The binder covers a mostly greasy patch of the target, where one face of a helix lies beside a sheet of strands. Charged residues dot the rim, and a loop with two prolines closes one side. The target is a DUF3710 domain-containing protein from Streptomycetaceae, and the binder is a nanobody. Every structure and every binding outcome on this page is computed by a model, not measured in an experiment.

Target sequence: MEVRLEVADNQAVAATFVQDGSQIQLQAFASTVANLWDDVRREIKEGLLRWASREAVEEIGSLGPELIVPRAGDGEALSFVGSDGPGWFLRGVFSGLAVTPGPARDKFENVFRSTIVVRGDRVLPERAPLVLRLPLDAQIRRR

Starting binder sequence: EVQLVESGGGVVQPGGSLRLSCVASRIEVFLHTMAWYRQTPGNQRDWLATIDFLDYTLYADSVKGRFTVSRDNAKNTVYLQMNSLRPEDTALYYCRDNSYSYWGQGTLVTVSS

Structure prediction before any mutation:
């Protein structure tokens, strides 16, 4: 499984895990609210409709509330998941075969569950990006 | 496949301004982390600015206060507003979708004294 990192201040703040044409992108953010995923999910759904004329379906999946965006026109199918923790929010975006249940999805769900958000005690602006700690067995490629 | 098309480059005097555009296809830019880079001959591409899907922005120290990244979701377009341009800002400027690691073809900015 290939990993692509976005680095800020020599720390990973976003990661994309790629395997066999499927991906999950992970990003974490500072939050002062307990359920930021609910707000973000609504914002994504509204934005897709307003700016891309795409509809999304809300479902409850193995990772909790999930937003499924079917393929439409040139737009690929996507699935969004999120997790709220103390002072942070983690978003995952699945693409390719990982959008639907199956072995590809299961591998990327394990990545999401294994991701550690490093919040720390710093005062940060709302929704500022946070450092991720990746699973120990992940192979990392810089670039 | 994703395509990113940069435009708005040109020749400008020191202290001038330019606005670069990056029009995307096959992605919705408001869902992705989008970034601007620049490259001078013989050097690697340097990161300049990032805008993420929550509208949080990050800037390299060399451009903080002078450059502003933004996007227009209705036009599926990312912008780089460049103010107070200096001769050392002369470069080929690239838009990148950092989520999927796609690059545009670049637009040339020349700041001549």
């Amino acid at each position: 499984m290939e990993v692509r990192l976005e680095v800020a201040d020599n720390q990973a703040v976003a990661a994309t895990f790629v395997q066999d044409g499927s991906q999950i992108q992970l990003q974490a953010f500072a939050s002062t609210v307990a359920n930021l995923w609910d707000d973000v999910r609504r914002e994504i759904k509204e934005g897709l409709l307003r700016w891309a004329s795409r509809e999304a379906v809300e479902e409850i999946g193995s990772l909790g509330p999930e937003l499924i965006v079917p393929r439409a026109g040139d737009g690929e199918a996507l699935s969004f998941v999120g997790s709220d923790g103390p002072g942070w929010f983690l978003r995952g975006v699945f693409s390719g075969l990982a959008v639907t249940p199956g072995p590809a999805r299961d591998k990327f769900e394990n990545v999401f569950r294994s991701t550690i958000v490093v919040r720390g005690d710093r005062v940060l602006p709302e929704r500022a990006p946070l450092v991720l700690r990746l699973p120990l067995d992940a192979q990392i490629r810089r670039r | 496949e994703v395509q990113l098309v940069e435009s708005g480059g040109g020749v400008v005097q020191p202290g001038g301004s330019l606005r670069l555009s990056c029009v995307a296809s096959r992605i919705e830019v408001f869902l992705h982390t989008m970034a601007w880079y620049r490259q001078t001959p013989g050097n690697q591409r340097d990161w300049l600015a990032t805008i993420d899907f929550l509208d949080y922005t990050l800037y390299a120290d060399s451009v903080k206060g002078r450059f502003t990244v933004s996007r227009d979701n209705a036009k599926n377009t990312v912008y780089l507003q460049m103010n107070s341009l200096r001769p050392e800002d002369t470069a080929l400027y690239y838009c990148r979708d950092n989520s999927y690691s796609y690059w545009g073809q670049g637009t040339l900015v020349t700041v001549s004294s």

Numbering runs sequentially along each chain, so it doesn't follow an antibody scheme. On the target, the helix offers V40, I44, G47, L48 and W51, the strands offer F29, F80 and R91, and the loop offers P125, R127, A128 and P129. In the starting binder, CDR1 lays F30 and L31 against the helix, while E28 pairs with target R54. CDR2 sets F53 and L54 against F29 and V40, and Y56 against the proline loop. In CDR3, S99 hydrogen-bonds to Q25 and Y100 to E76. Each candidate below is compared with the reference, the best design up to that point.

### Candidate 1: T33S and Y100G

T33, in CDR1, hydrogen-bonds to target Q27. Y100, in CDR3, packs against E76 and hydrogen-bonds to it. The edits trim one side chain slightly and remove the other.

The interface with the target after T33S and Y100G is, by the model's estimate, plausibly more stable. This candidate becomes the reference. S33 now only grazes Q25, and G100 sits lightly near Q23 and S95. The whole binder shifts, with F30 gaining I44 and W47 gaining E6, while L31 loses I44 and its backbone hydrogen bond to R91. Losing the bulky Y100 may be what allows the shift, but the two edits aren't separated.

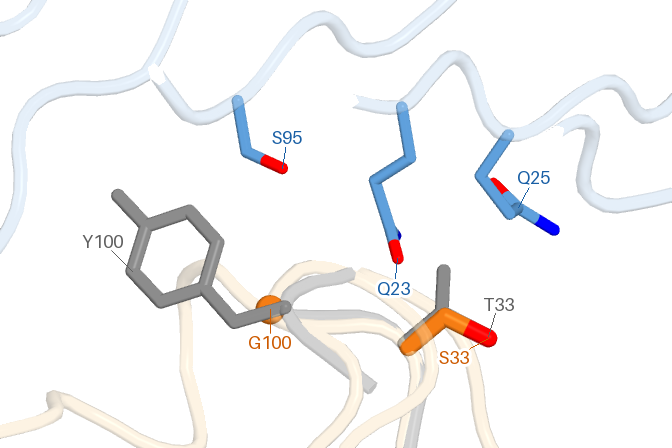
Close-up of T33S and Y100G near target residues Q23, Q25 and S95 (blue), with the old side chains in gray and the new ones in orange. Here and below, any dashes link polar atoms that lie close in one sampled model; a bond that most other predictions lack is treated as absent in the text.

### Candidate 2: D52Y, L58S and S101R

In the reference, D52 in CDR2 forms a salt bridge with target R91. L58, also in CDR2, packs against V13, Q27 and P129, and S101 in CDR3 brushes Q23.

Here's my read on D52Y, L58S and S101R: probably a gain in affinity, as far as the prediction goes. The reference moves to this candidate. Y52 gives up the salt bridge and packs on V13 and P129, S58 has no lasting contact, and R101 lightly touches R4. The pose shifts again, and L31 recovers I44 and its backbone hydrogen bond to R91. An aromatic ring probably suits the nonpolar V13 and P129 better than a charged side chain, though three edits share the result.

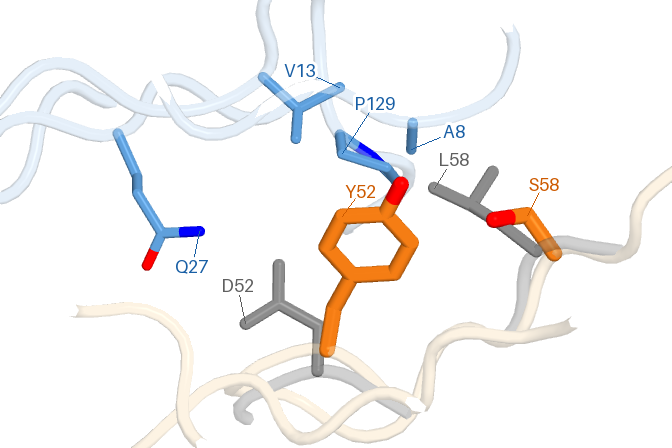
Close-up of D52Y and L58S, with target residues A8, V13, Q27 and P129.

### Candidate 3: L31R, L54M and Y56L

L31 in CDR1 packs on I44, L48 and F80, and its backbone hydrogen-bonds to R91. In CDR2, L54 covers F29, V40 and R127, while Y56 covers P125, A128 and P129.

With L31R, L54M and Y56L, the binder may well bind the target much less avidly, according to the model. The reference stays. The model doesn't settle on a trustworthy placement, so there are no new contacts to interpret. A charged arginine in place of L31, among greasy neighbours, is a plausible culprit, but the other two edits can't be cleared.

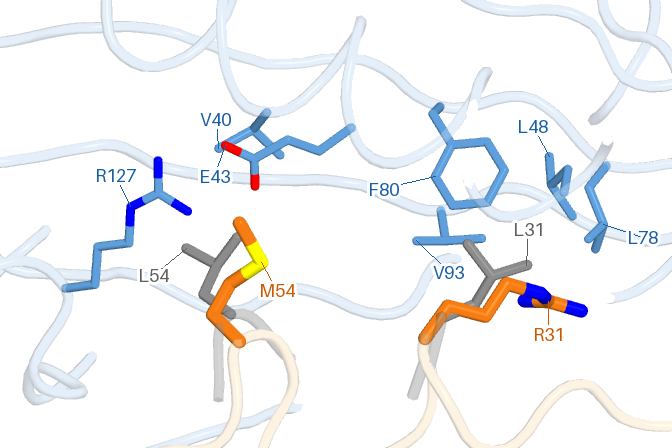
Close-up of L31R and L54M, with target residues V40, E43, L48, L78, F80, V93 and R127.

### Candidate 4: F53Y and Y56V

Both positions are in CDR2. F53 packs on F29, V40, I44 and R91, and Y56 lies on P125, A128 and P129.

The interface with the target after F53Y and Y56V is plausibly far less stable in the prediction, and the reference is kept. Y53 holds every contact F53 had. V56 reaches R127 and A128 but loses both prolines, and E28 drops L48. Valine may simply be too small to cover the loop as tyrosine does. Even so, these modest contact changes don't fully explain so large a drop.

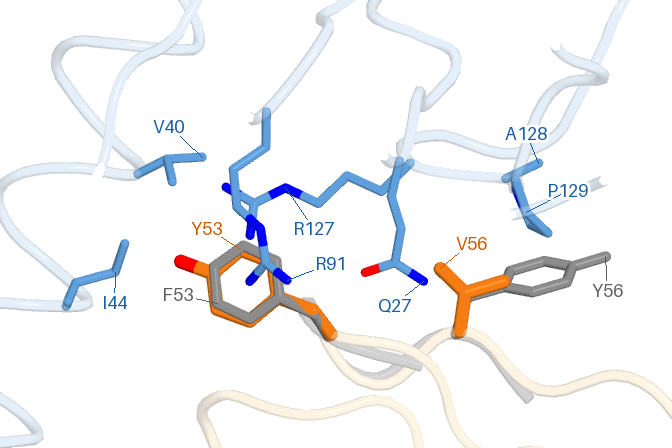
Close-up of F53Y and Y56V, with target residues Q27, V40, I44, R91, R127, A128 and P129.

### Candidate 5: E28L, F53Q and L54P

E28 in CDR1 packs on L48 and A52 and forms a salt bridge with R54. F53 and L54 are the CDR2 pair that covers F29 and V40.

Here's my read on E28L, F53Q and L54P: probably a loss in affinity, on the computed evidence. The reference doesn't change. L28 keeps only A52, Q53 swaps its packing for a hydrogen bond to Q27, and P54 keeps only R127. The likely reason is the loss of greasy cover over F29 and V40, together with the missing salt bridge. Their shares can't be told apart.

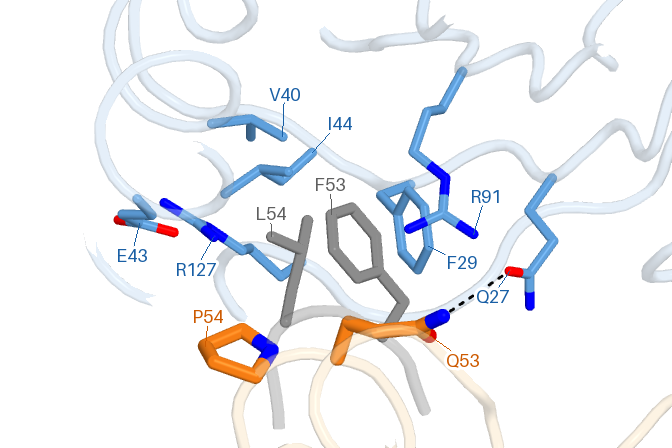
Close-up of F53Q and L54P, with target residues Q27, F29, V40, E43, I44, R91 and R127.

### Candidate 6: L31H and D97G

L31 packs on I44, L48 and F80, with its backbone bonded to R91. D97, in CDR3, has no lasting contact with the target.

With L31H and D97G, the binder may well bind the target just as before, if the model is right. The reference stays. H31 rests on L78 and F80 and keeps the backbone hydrogen bond, while F30 picks up F80. R26 and E28 lose packing contacts. Histidine still offers a flat ring to the strand side, which may be why the swap is tolerated.

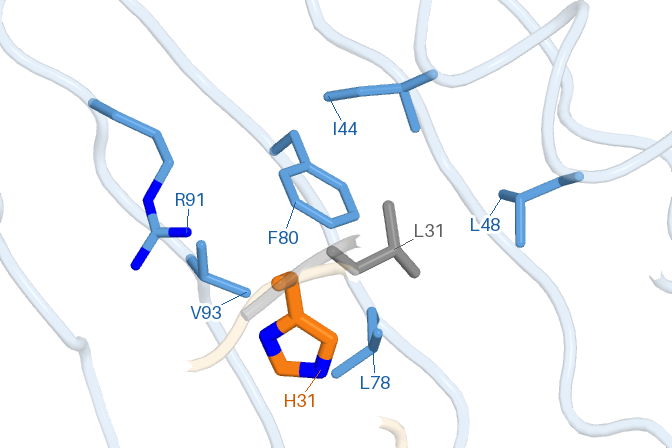
Close-up of L31H, with target residues I44, L48, L78, F80, R91 and V93.

### Candidate 7: R26V, F30Y and L31G

All three positions are in CDR1. R26 packs on D74, F30 on G47, L48 and W51, and L31 on I44, L48 and F80.

The interface with the target after R26V, F30Y and L31G is plausibly much less stable, again as a prediction. The reference is unchanged. The model gives no dependable placement, so no new contacts can be read. Glycine removes the whole side chain at 31, which probably hurts, but nothing here isolates it.

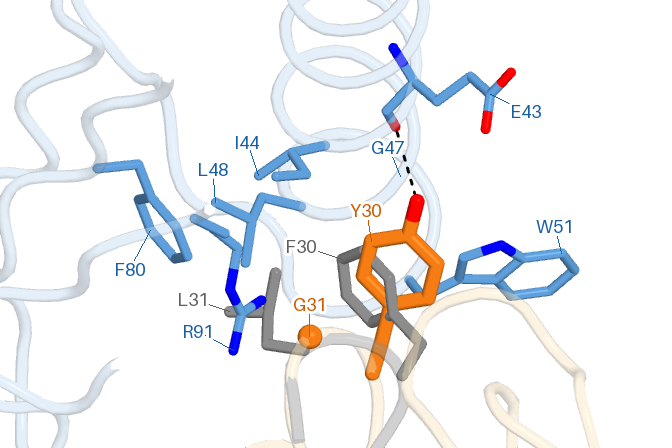
Close-up of F30Y and L31G, with target residues E43, I44, G47, L48, W51, F80 and R91.

### Candidate 8: R26A and F30G

The edits remove R26's positive charge beside D74 and F30's ring from G47, L48 and W51.

Here's my read on R26A and F30G: probably a loss in affinity, by the model's reckoning. The reference stays. A26 still touches D74, but G30 touches nothing steadily. The bare helix face and the lost charge near acidic D74 may both contribute.

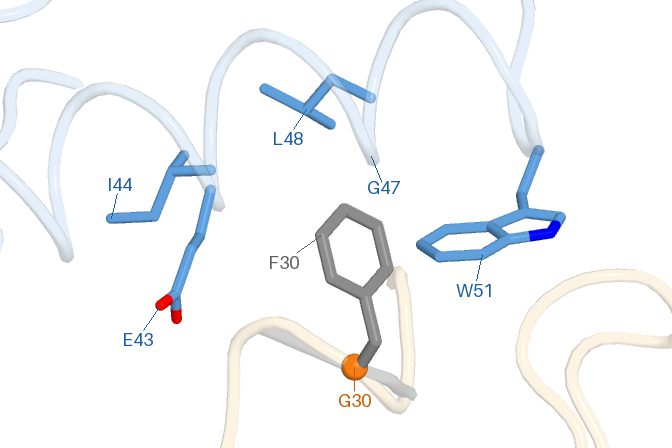
Close-up of F30G, with target residues E43, I44, G47, L48 and W51.

### Candidate 9: F30S and S33N

F30 covers G47, L48 and W51. S33, also in CDR1, hydrogen-bonds to Q27 in the current reference.

With F30S and S33N, the binder may well bind the target just as before, in the model's view. The reference is kept. S30 loses its contacts, while N33 hydrogen-bonds to both E6 and Q27. The backbone of S99 also gains a hydrogen bond to Q25, and L31 drops F80. The new polar contacts may offset the lost ring.

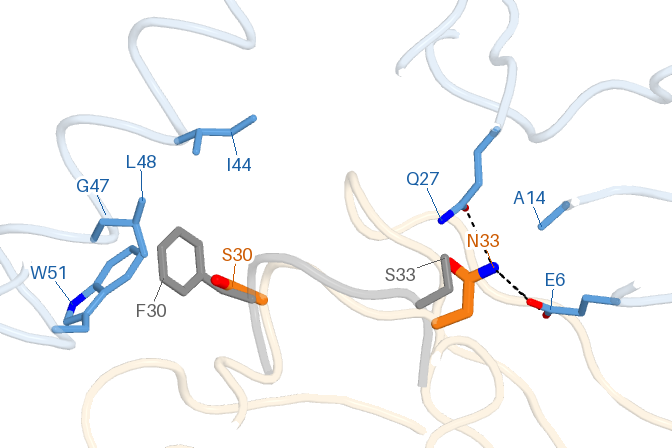
Close-up of F30S and S33N, with target residues E6, A14, Q27, I44, G47, L48 and W51.

### Candidate 10: Y52S and Y56E

Both tyrosines are in CDR2. Y52 packs on V13 and P129, and Y56 on P125, A128 and P129.

The interface with the target after Y52S and Y56E is plausibly less stable, computationally speaking, and the reference stays. S52 touches F29 instead, and E56 keeps only R127. E28 loses L48 and F53 loses I44. Two rings leave the proline side at once, and E56's opposite charge to R127 apparently doesn't make up for them.

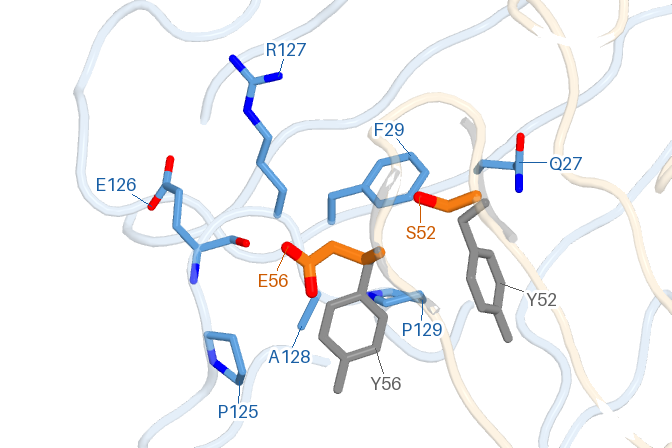
Close-up of Y52S and Y56E, with target residues Q27, F29, P125, E126, R127, A128 and P129.

### Candidate 11: F53W and Y56W

This candidate enlarges both CDR2 aromatics, F53 over F29, V40, I44 and R91, and Y56 over the proline loop.

Here's my read on F53W and Y56W: probably a loss in affinity, as predicted. The reference doesn't move. W53 keeps all the old contacts and adds F89, and W56 keeps its full set. Elsewhere, E28 loses L48 and L54 loses V40. The extra bulk may push neighbours out of place, though the contacts alone don't settle it.

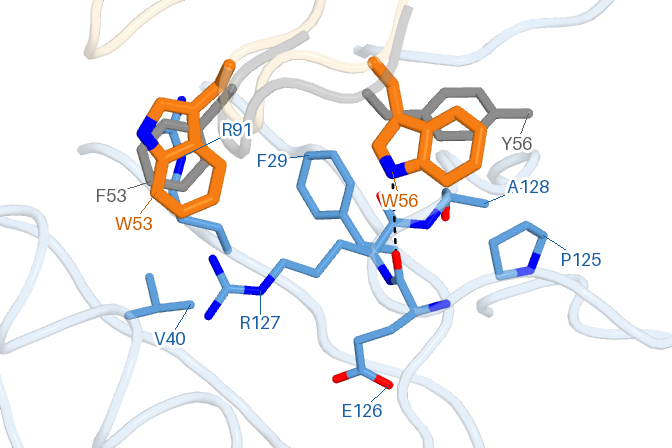
Close-up of F53W and Y56W, with target residues F29, V40, R91, P125, E126, R127 and A128.

### Candidate 12: F30S and S33I

F30 packs on G47, L48 and W51, and S33 hydrogen-bonds to Q27. Candidate 9 carries the same F30S, so the two differ only at position 33.

With F30S and S33I, the binder may well bind the target far less avidly, the model suggests. The reference stays. I33 packs on Q27 without a hydrogen bond, and L31 loses its backbone bond to R91. A new salt bridge from R96 to E6 doesn't rescue the prediction. Isoleucine's side chain can't hydrogen-bond as asparagine's can, which probably matters beside E6 and Q27.

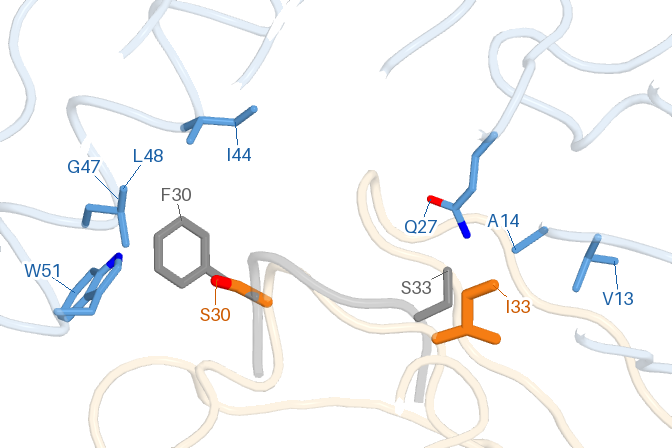
Close-up of F30S and S33I, with target residues V13, A14, Q27, I44, G47, L48 and W51.

### Candidate 13: Y52F and D97F

Y52 packs on V13 and P129, and D97 has no lasting contact.

The interface with the target after Y52F and D97F is plausibly more stable, going by the model, and this candidate becomes the reference. F52 keeps V13 and P129 and adds A8, F97 still has no steady contact, and L31 loses L48. Dropping the polar hydroxyl probably suits this nonpolar spot, but any share owed to F97 is unknown.

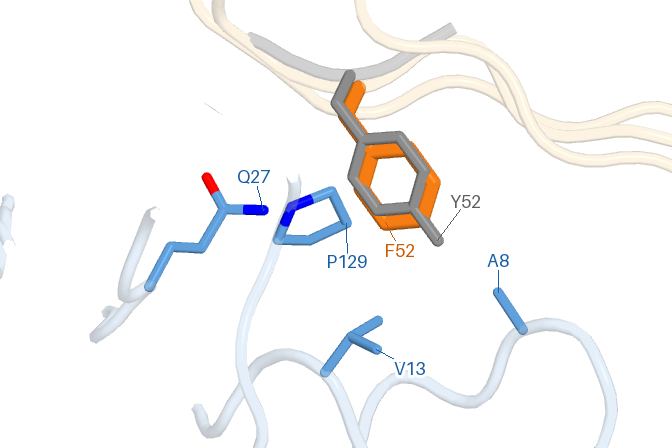
Close-up of Y52F, with target residues A8, V13, Q27 and P129.

### Candidate 14: R26Y, F30Q and S99Q

R26 packs on D74, F30 on G47, L48 and W51, and S99 in CDR3 sits lightly among R4, E6, T16 and Q25.

Here's my read on R26Y, F30Q and S99Q: probably a loss in affinity, in the model's terms. The reference stays. Y26 still meets D74, and Q99 packs on Q25. Q30 hydrogen-bonds to the backbone of G47 but no longer reaches L48 or W51. A polar chain is probably a poor stand-in for the ring there, though the three edits remain tangled.

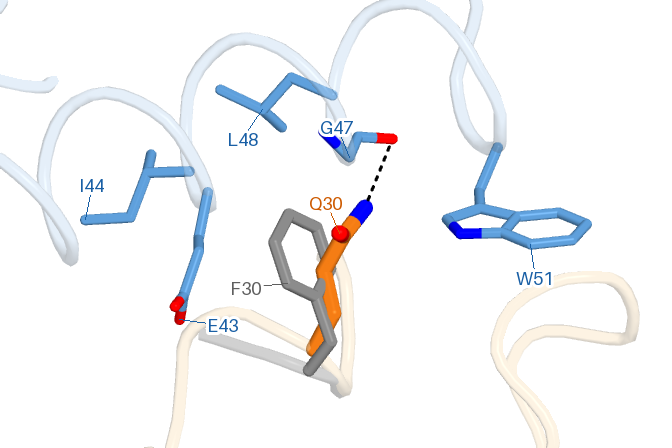
Close-up of F30Q, with target residues E43, I44, G47, L48 and W51.

### Candidate 15: F52G and S99D

F52 packs on A8, V13 and P129, and S99 lies lightly near R4, E6, T16 and Q25.

With F52G and S99D, the binder may well bind the target less avidly, as modelled. The reference is retained. G52 has no steady contact, and Y56 loses P125. D99 hydrogen-bonds to Q25 but sits near E6, which is also negative. The lost ring and that repulsion are both plausible causes.

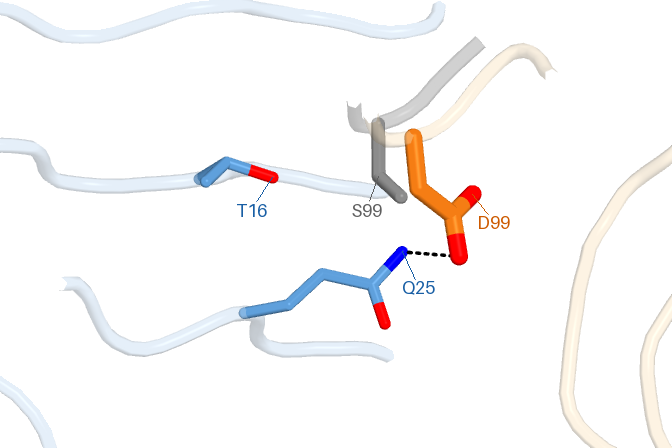
Close-up of S99D, with target residues T16 and Q25.

### What this target wants from a binder

The best design overall is candidate 13, predicted to bind far better than the start.

Final binder sequence: EVQLVESGGGVVQPGGSLRLSCVASRIEVFLHSMAWYRQTPGNQRDWLATIFFLDYTSYADSVKGRFTVSRDNAKNTVYLQMNSLRPEDTALYYCRFNSGRYWGQGTLVTVSS

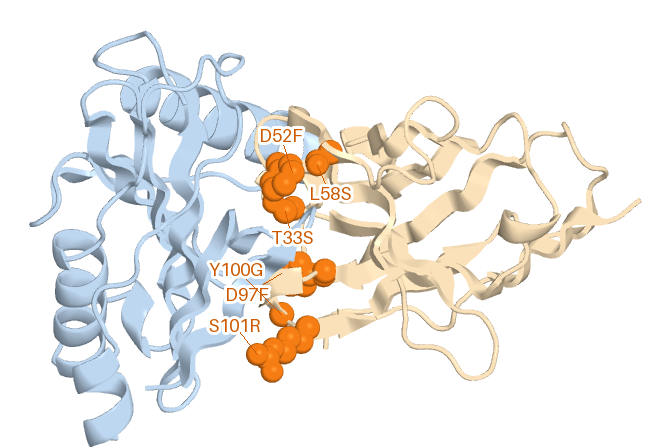
The whole final complex, with the target in pale blue, the binder in pale orange and the side chains that differ from the start as orange spheres.

The predictions favor a greasy, aromatic CDR2. Position 52 is the most consistent: both gains there bring in a ring, tyrosine and then phenylalanine, and serine and glycine both come with losses. F53 and L54 suit F29 and V40, and no candidate that replaces either one improves. Y56 suits the proline loop, where leucine, valine, glutamate and tryptophan all appear in weaker candidates. Each of those changes came with others, so the evidence is suggestive.

In CDR1, position 31 wants a side chain that can rest on F80. Leucine and histidine serve, while arginine and glycine appear only in candidates that fail badly. F30 covers the helix well but isn't strictly essential, since serine is tolerated alongside N33. Position 33 should stay small or polar, and the contrast between asparagine and isoleucine is the cleanest in the series. E28 is worth keeping for its salt bridge with R54, and R26 for its charge near D74, though neither is tested alone.

In CDR3, it looks wise to avoid negative charge at 99, close to target E6. G100 and R101 arrive with gains, but R101 ends up near R4, another positive charge, so it deserves a separate test.